An antibody Fv against a putative pre-16S rRNA nuclease

The starting design was an antibody Fv that sat with both chains against the putative pre-16S rRNA nuclease of Pseudomonas aeruginosa. Every structure here was predicted, and every reported effect rested on a computed assessment of the interface rather than a measurement.

Target sequence: MASDKPLRLLLGFDYGTRQIGVAVGQAVTGQARELCVLKAQNGVPDWNRVEALIKEWQPDAIVVGLPLNMDGSPSEMSERAEKFGRRLNGRFNLPVFTHDERLTTYAAKGERLAQGQRDGYRERPVDALAAALLLEGWLAEHPD

Starting design: VH: QVQLQESGPGLVKPSETLSLTCTVSGFSLSSSEMHWVRQAPGKGLEWLGVINSGGGTEYNTPFTSRLTISVDTSKNQFSLKLSSVTAADTAVYYCARQESSALGHWGQGTLVTVSS VL: EIVLTQSPDFQSVTPKEKVTITCRASQSVFDDLHWYQQKPDQSPKLLIKHASYLASGIPSRFSGSGSGTDFTLTINSLEAEDAATYYCQQSLGGPWTFGQGTKLEIK

The two are predicted to dock like this:
């Protein structure tokens, strides 16, 4: 871990070369909420918008999803996601963790899917919801 | 059946420590986030804090210096200690189980009166 | 801290009428807004989760709507047993907060 202080609030990123989903999560409650989708050009977002999110939410750490191949090997996109994480760490001096997107917990995923069916969640930006799910998955694996 | 039951002294003297226990059954504390909420007589609900299965806690801002929430998963219990109490801490204290981001199951509540 | 302001504080109502209660958040809470019912001398009971999802066992006369900062709890045809105090609660940010409550009484 890059920091010993207790984590209270985190941002999660679902990285893509055209769109990046963003979510915020509370460490102790293990709950996350989609925030927005950032447009990206060849994987580069408007860093001023990223900075504004960090200033608004004051996260203690960041989680970036890793879209690994189904066999667990690195994919081209997972390598780009890891590079994106290093850029976040370098620009904002915040700890950055990665989360294998194959590890989303069944309970959190099931509840989110049920809500989407009932109140039109499918109309929300998919990348932002994916960021919330990966952040909840990371928090479930790291309750401390 | 999910059950939660608060217990502890109903009367606490000013300046002393209020100590309550919530005993649970029908679910595992090892996979749950547990909350304390209180309600002064005739008043609204006030969130006090939360503890997760890893022992992580978060407290409402006015209570950060006086409140301790802890968990003992082997006993199916979690507890609240509130130090340096005054009459303003007289309330019904509820324990509650987090379900998603809502409080889906509540104990019956226990009244704690702070009086000389 | 996210402040939730309910309206009205108190309402005296006639059975079978439609009742609406509002909750306004000081900043967007998206749909992380929940409603509870508390009858006299009882624990709160979850009614609505995530603005609009009925909790298990709650009668269909209850419904919730809204997102962002403005939320509404509706009781379509009031029953005498619905006399209670109703609270909204947000779970977007710590500390979690409740509205001040809306008390419904039967005329």

Binder residues are marked HC for heavy chain or LC for light chain, and unmarked residues belong to the target. Numbering is sequential along each chain shown.

The heavy chain gathered around the target's helical residues V28 and T29. HC V50 and HC E58 lay against V28, and HC E33 against T29. HC N52 hydrogen-bonded to the backbone of V28 and P143, and HC Q98 to that of T29. The light chain held the neighbouring strand residues: LC S91, LC L92 and LC W96 hydrogen-bonded to Q26, while LC F30, LC D31, LC D32 and LC L92 surrounded R33. Each candidate was compared with the baseline, the best design up to that point.

1. The first candidate carried LC L92T in CDR-L3. The leucine had rested against target R33 and W57, with its backbone hydrogen-bonded to Q26. As I read it, the replacement was a loss for predicted binding, and it was set aside. Threonine kept the backbone bond and the W57 contact, and the LC G94 backbone gained a bond to R8, but the packing on R33 disappeared. The shorter side chain probably could not cover the arginine's aliphatic stem.

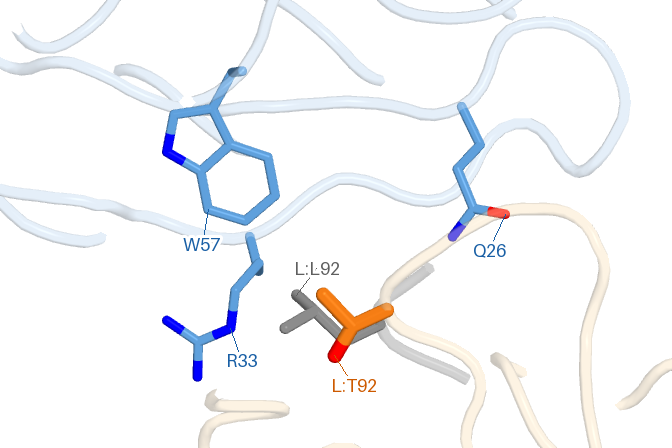
LC L92T is shown with the old side chain in gray, the new one in orange, and target Q26, R33 and W57 in blue. Here and below, any dashes link polar atoms that lie close in one sampled model; the description keeps to bonds found in a majority of the models.

2. HC G56I placed isoleucine in CDR-H2, where glycine had only grazed target V28 and P143. With it introduced, we saw far looser predicted binding, and the baseline stood. The complex could not be placed reliably, so no new contacts could be read. One possibility was that a branched, nonpolar group suited the exposed backbone around P143 poorly.

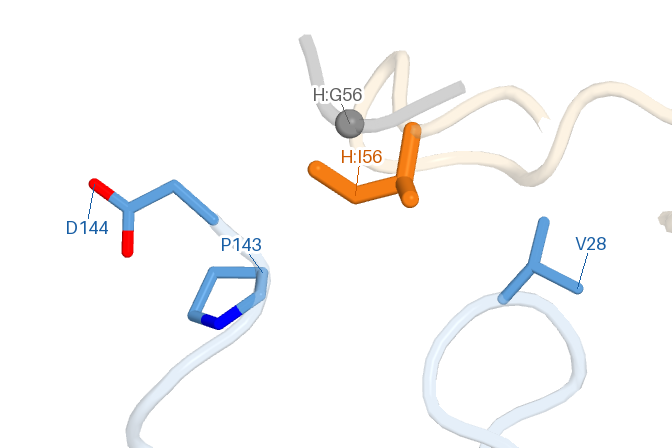
HC G56I is shown with target V28, P143 and D144.

3. HC S53W changed a serine in the same loop that had made only slight contact with target P143. Per the run, this replacement appeared to compromise predicted binding severely, and it was dropped. The resulting pose was too uncertain to interpret, though an indole ring may have been too large to fit beside HC N52 and its backbone bonds.

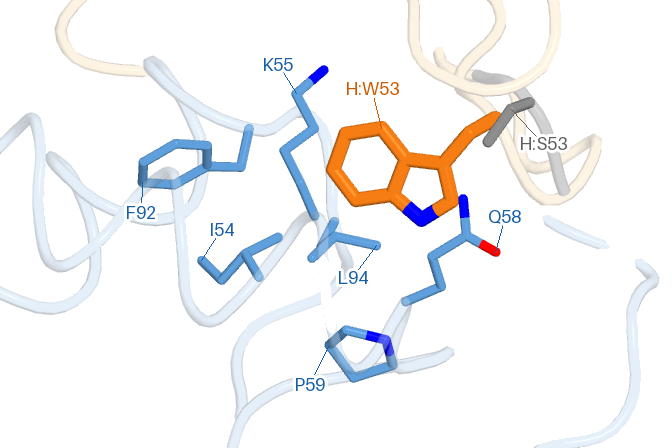
HC S53W is shown with the old binder laid onto the new pose, near target I54, K55, Q58, P59, F92 and L94.

4. This candidate combined HC E33V and HC G56S. The CDR-H1 glutamate had leaned on target T29, and the glycine had brushed V28 and P143. To my eye, the pair was a gain for predicted binding, and both replacements entered the baseline. Valine still packed against T29, while serine added a hydrogen bond to the P143 backbone. Removing a charge from a packing site and adding a polar bond were both plausible benefits, but their shares could not be separated.

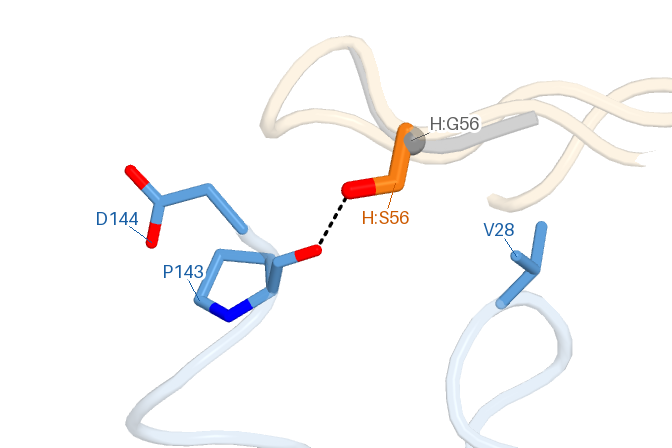
HC G56S is shown with target V28, P143 and D144.

5. HC S56F exchanged that serine, with its bond to the target P143 backbone, for phenylalanine. Once it was introduced, modelled binding became far looser, so serine stayed. No dependable arrangement of the complex emerged. Phenylalanine had no hydroxyl to offer, and, as with isoleucine, a stiff hydrophobic group seemed a poor match for this spot.

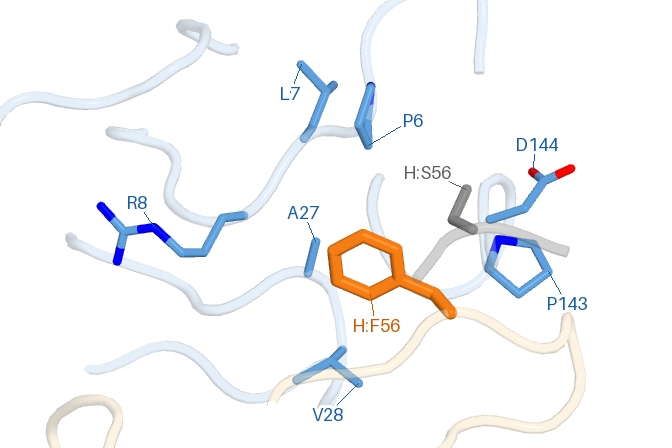
HC S56F is shown among target P6, L7, R8, A27, V28, P143 and D144.

6. LC S91T added a methyl group to a CDR-L3 residue whose backbone hydrogen-bonded to target Q26. In the predictions, it appeared to be neutral and was not carried forward. Threonine preserved the bond, and elsewhere LC Y53 picked up contacts with R118 and D119. Because the link to Q26 ran through the binder's main chain, a similar side chain could probably support it equally well.

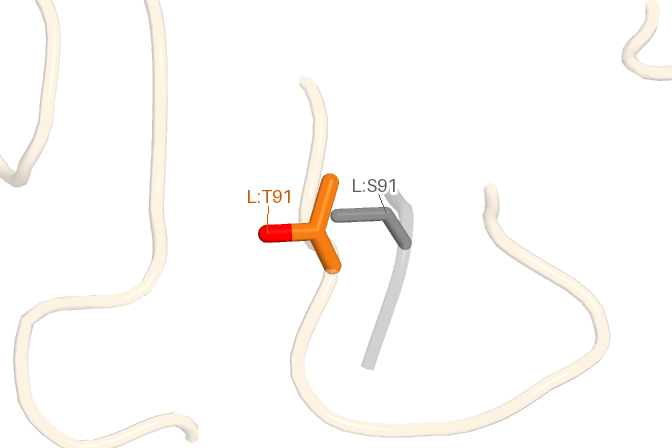
LC S91T is shown with no target residue close enough to be drawn.

7. HC S100Q lengthened a CDR-H3 side chain that, in the current baseline, only skimmed target Q31. The way I saw it, this was a slight gain for predicted binding, and glutamine joined the baseline. It too made only marginal contact with Q31, so the contacts did not explain the small improvement.

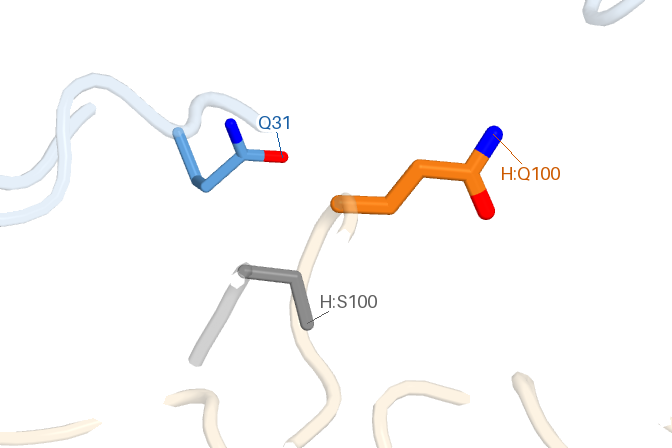
HC S100Q is shown with target Q31.

8. HC T57D and LC S91H came together. The threonine had lightly touched target R8 and V28, and the serine had made its backbone bond to Q26. With both introduced, we saw slightly looser predicted binding, and neither was kept. Aspartate only brushed V28, and histidine lost the bond to Q26. HC E58 gained contact with R8, as did HC Q100 and HC S101 with Q31. The lost bond may have outweighed these additions, although either replacement could have been responsible.

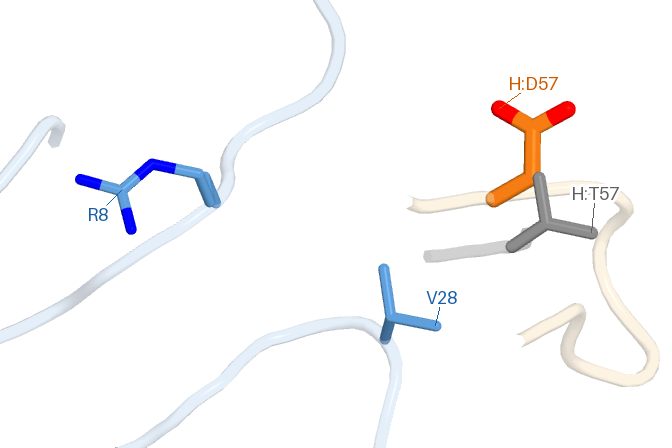
HC T57D is shown with target R8 and V28.

9. LC D31N removed the charge from a CDR-L1 aspartate that formed salt bridges with target R33 and R124. By the computation, it appeared to compromise binding, and aspartate was retained. Asparagine hydrogen-bonded to R33 and D119 instead. New bonds formed elsewhere, including one from LC H50 to Q115, but LC F30 left L35 and LC S91 lost its bond to Q26. Since the two side chains were nearly the same size, the likely lesson was that these arginines favored a negative partner.

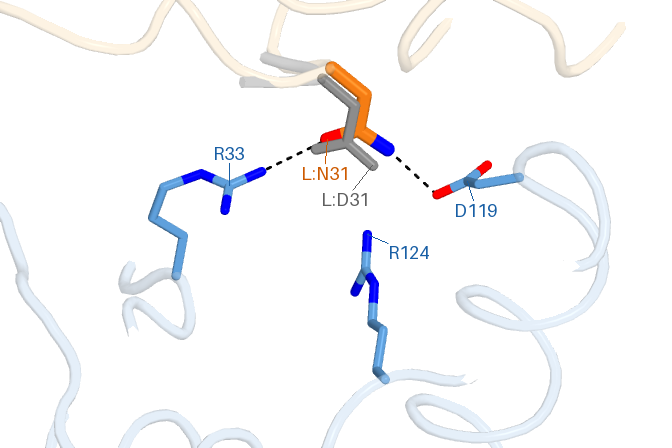
LC D31N is shown with target R33, D119 and R124.

10. HC Q98R altered the CDR-H3 glutamine that lay against target T29 and hydrogen-bonded to its backbone. I read the result as a large loss for predicted binding, and the baseline was unchanged. The binder's placement became unreliable. Arginine was longer and positively charged, and it probably could not reproduce the amide's fit against T29.

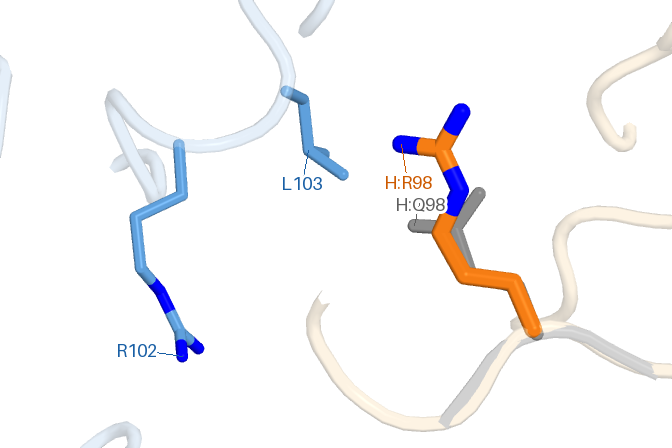
HC Q98R is shown with the old binder laid onto the new pose, near target R102 and L103.

11. HC Q98L put leucine in place of the same glutamine, which both packed and hydrogen-bonded at target T29. When it went in, we saw far looser modelled binding, and glutamine again stayed. There was no trustworthy pose to inspect. Leucine offered comparable bulk without a polar tip, so the two replacements together suggested that this site needed a neutral hydrogen-bonding group at the proper reach.

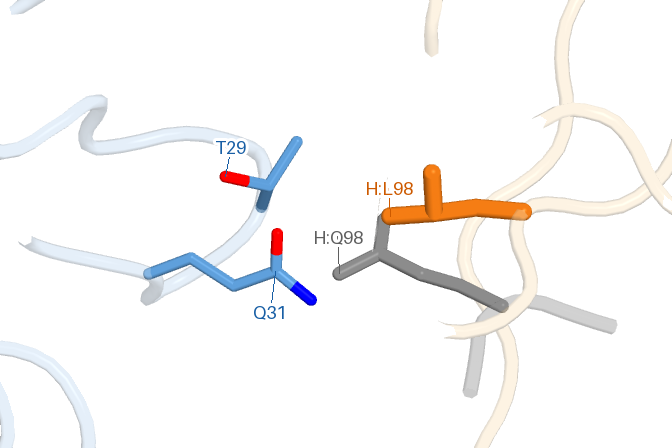
HC Q98L is shown with target T29 and Q31.

12. This candidate paired LC D31N with LC D32Q. Both aspartates had formed salt bridges with target R33, and LC D31 also with R124. Per the run, the pair appeared to compromise predicted binding severely and was discarded. Asparagine hydrogen-bonded to R33 and D119, while glutamine merely rested against R33. Despite some gains elsewhere, LC F30 came off R33, and LC S91 and LC L92 lost their backbone bonds to Q26. The drop exceeded that for LC D31N alone, suggesting that the second aspartate also helped seat the light chain.

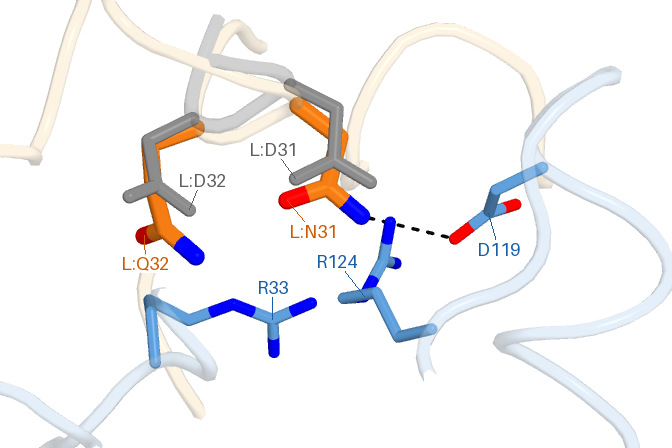
LC D31N and LC D32Q are shown with target R33, D119 and R124.

13. HC S101N in CDR-H3 was combined with LC Y53N in CDR-L2. In the baseline, the serine just reached target Q31, and the tyrosine just reached Q115. To my mind, the pair was a non-event for predicted binding, and neither was adopted. HC N101 settled against Q31, whereas LC N53 had no consistent target contact. Both positions may have contributed little, or a small gain and a small loss may have cancelled.

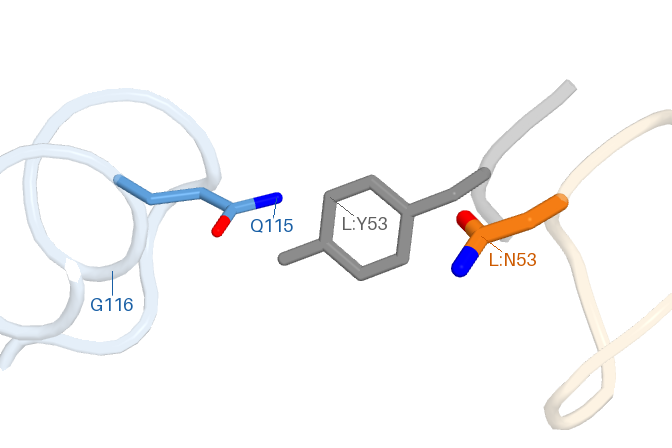
LC Y53N is shown with target Q115 and G116.

14. HC S56V came with LC F30I. The serine had bonded to the target P143 backbone, and the phenylalanine had spread across R33, L35 and W57. With these introduced, predicted binding was far looser, and both were left behind. Valine lay against V28 and D144 without the hydrogen bond, and isoleucine kept only L35. The backbone bonds from LC S91 and LC L92 to Q26 vanished, and LC D31 came near the like-charged D119. Losing either the hydroxyl or the broad ring could have hurt, and this candidate did not distinguish them.

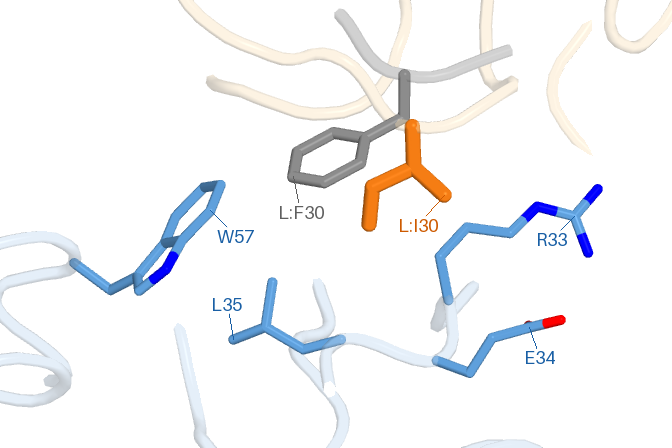
LC F30I is shown with target R33, E34, L35 and W57.

15. LC G94L gave a side chain to a CDR-L3 glycine that had scarcely met target Q26. According to the predictions, it appeared to boost binding, and leucine became part of the baseline. It packed against Q26, and HC E58 gained packing against R8. The replacement may have filled spare room beside Q26, steadied a loop that glycine had left flexible, or both.

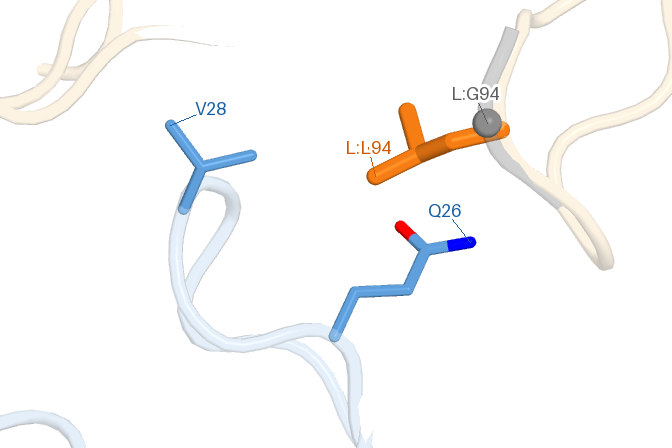
LC G94L is shown with target Q26 and V28.

16. LC L94T then swapped that leucine, lying against target Q26, for a smaller polar residue. As I saw it, this was a non-event for predicted binding, so leucine remained. Threonine made glancing contact with Q26, V28 and T29. Salt bridges from HC E58 to R8 and LC D31 to R124 were lost, while hydrogen bonds to Q31 and Y121 appeared. The advantage over glycine therefore seemed not to require leucine's particular packing.

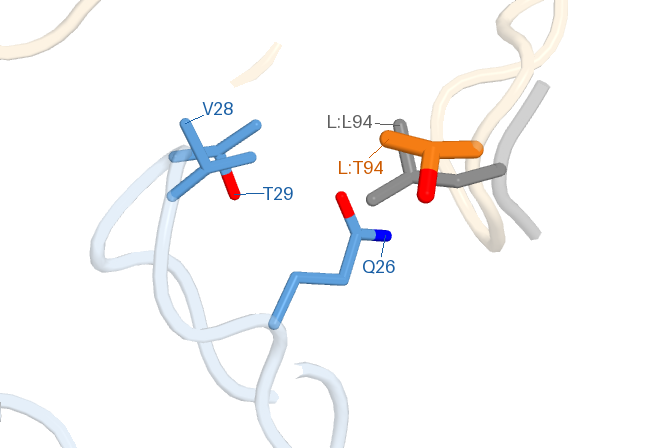
LC L94T is shown with target Q26, V28 and T29.

17. HC S56Q put a longer polar side chain where serine bonded to the target P143 backbone. On introducing it, we saw steady predicted binding, and serine was kept. Glutamine bonded to the L7 backbone instead and lay against A27 and V28, with other contacts traded across the interface. Size alone thus did not seem to govern this position. A flexible side chain that could find a backbone partner was tolerated where the hydrophobic ones had fared badly.

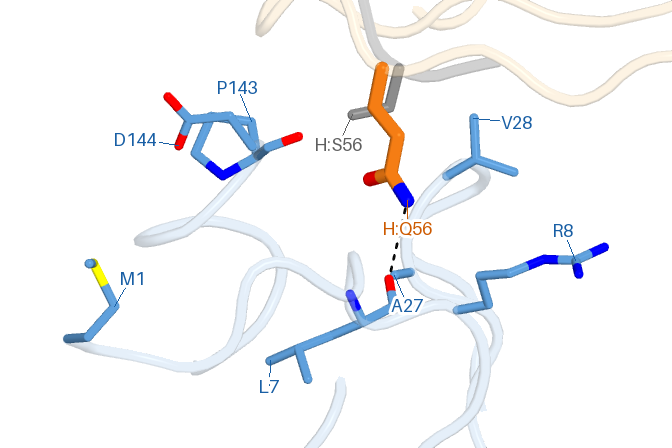
HC S56Q is shown among target M1, L7, R8, A27, V28, P143 and D144.

18. LC W96R replaced the CDR-L3 tryptophan that hydrogen-bonded to target Q26 and pressed against T29. Per the run, it appeared to compromise predicted binding and was not taken up. Arginine preserved a bond to Q26 but lost the T29 packing. HC Q98 also stopped packing there, although new hydrogen bonds formed elsewhere. The indole's flat surface probably supplied a fit around T29 that hydrogen bonding could not replace.

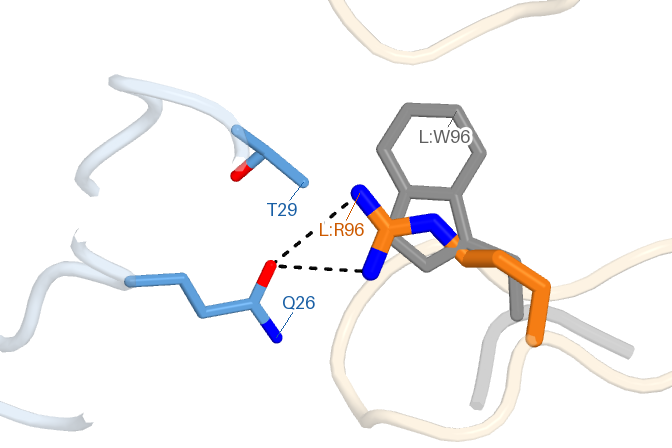
LC W96R is shown with target Q26 and T29.

19. LC K49S shortened a framework lysine that had no persistent contact with the target. In my reading, it made no real difference to predicted binding, and the baseline held. Serine had no lasting contact either, which probably explained the indifference. New hydrogen bonds from LC D31 to Y121 and from LC Y53 to Q115 and D119 brought no evident benefit.

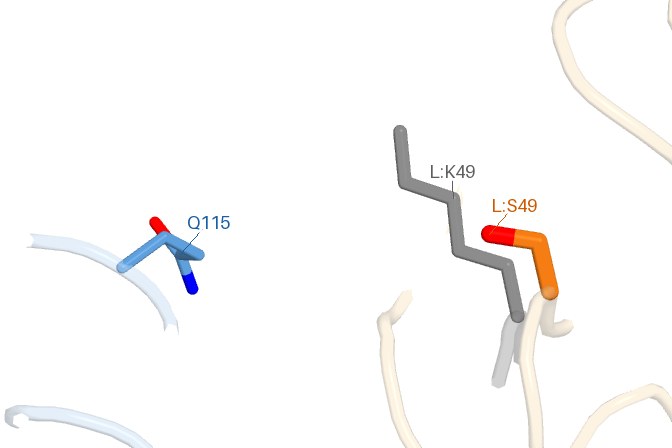
LC K49S is shown with target Q115.

The best design overall was candidate 15, which carried HC E33V, HC G56S, HC S100Q and LC G94L. Its predicted binding was far better than that of the starting design, and its interface was modelled with confidence.

Final design: VH: QVQLQESGPGLVKPSETLSLTCTVSGFSLSSSVMHWVRQAPGKGLEWLGVINSGGSTEYNTPFTSRLTISVDTSKNQFSLKLSSVTAADTAVYYCARQEQSALGHWGQGTLVTVSS VL: EIVLTQSPDFQSVTPKEKVTITCRASQSVFDDLHWYQQKPDQSPKLLIKHASYLASGIPSRFSGSGSGTDFTLTINSLEAEDAATYYCQQSLGLPWTFGQGTKLEIK

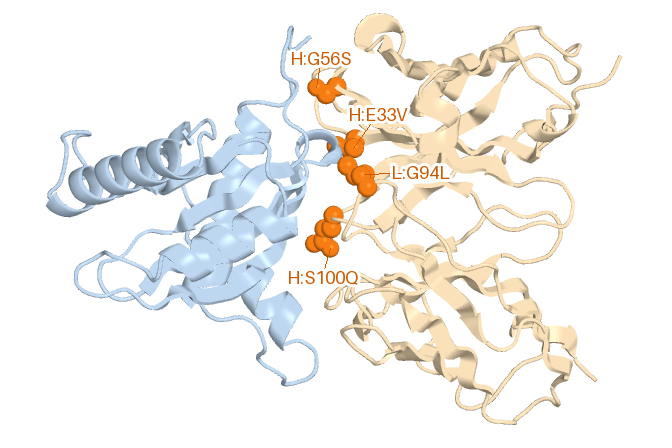
The whole final complex is shown with the target in pale blue, the binder in pale orange, and the side chains that differ from the start as orange spheres.

Taken together, the predictions favored close packing and backbone hydrogen bonds around target V28, T29 and P143. That meant glutamine at HC 98 and tryptophan at LC 96, alongside HC V50, HC N52 and HC E58, which were never varied. Valine at HC 33 and serine at HC 56 were favored as a pair, and glutamine served about as well at HC 56. Beside target Q26, the predictions favored intact backbone bonds from LC 91 and LC 92, and leucine or threonine over glycine at LC 94.

Around target R33, they favored negative charge framed by hydrophobic surface: aspartates at LC 31 and LC 32, leucine at LC 92, and probably an aromatic ring at LC 30, though that position was changed only in a pair. Glutamine at HC 100 was a slight preference, and the changes tried at HC 101, LC 49 and LC 53 mattered little. The predictions argued against neutralizing the CDR-L1 aspartates, putting bulky or branched hydrophobic residues at HC 56 or tryptophan at HC 53, and replacing the partners of T29 with arginine or, at HC 98, leucine.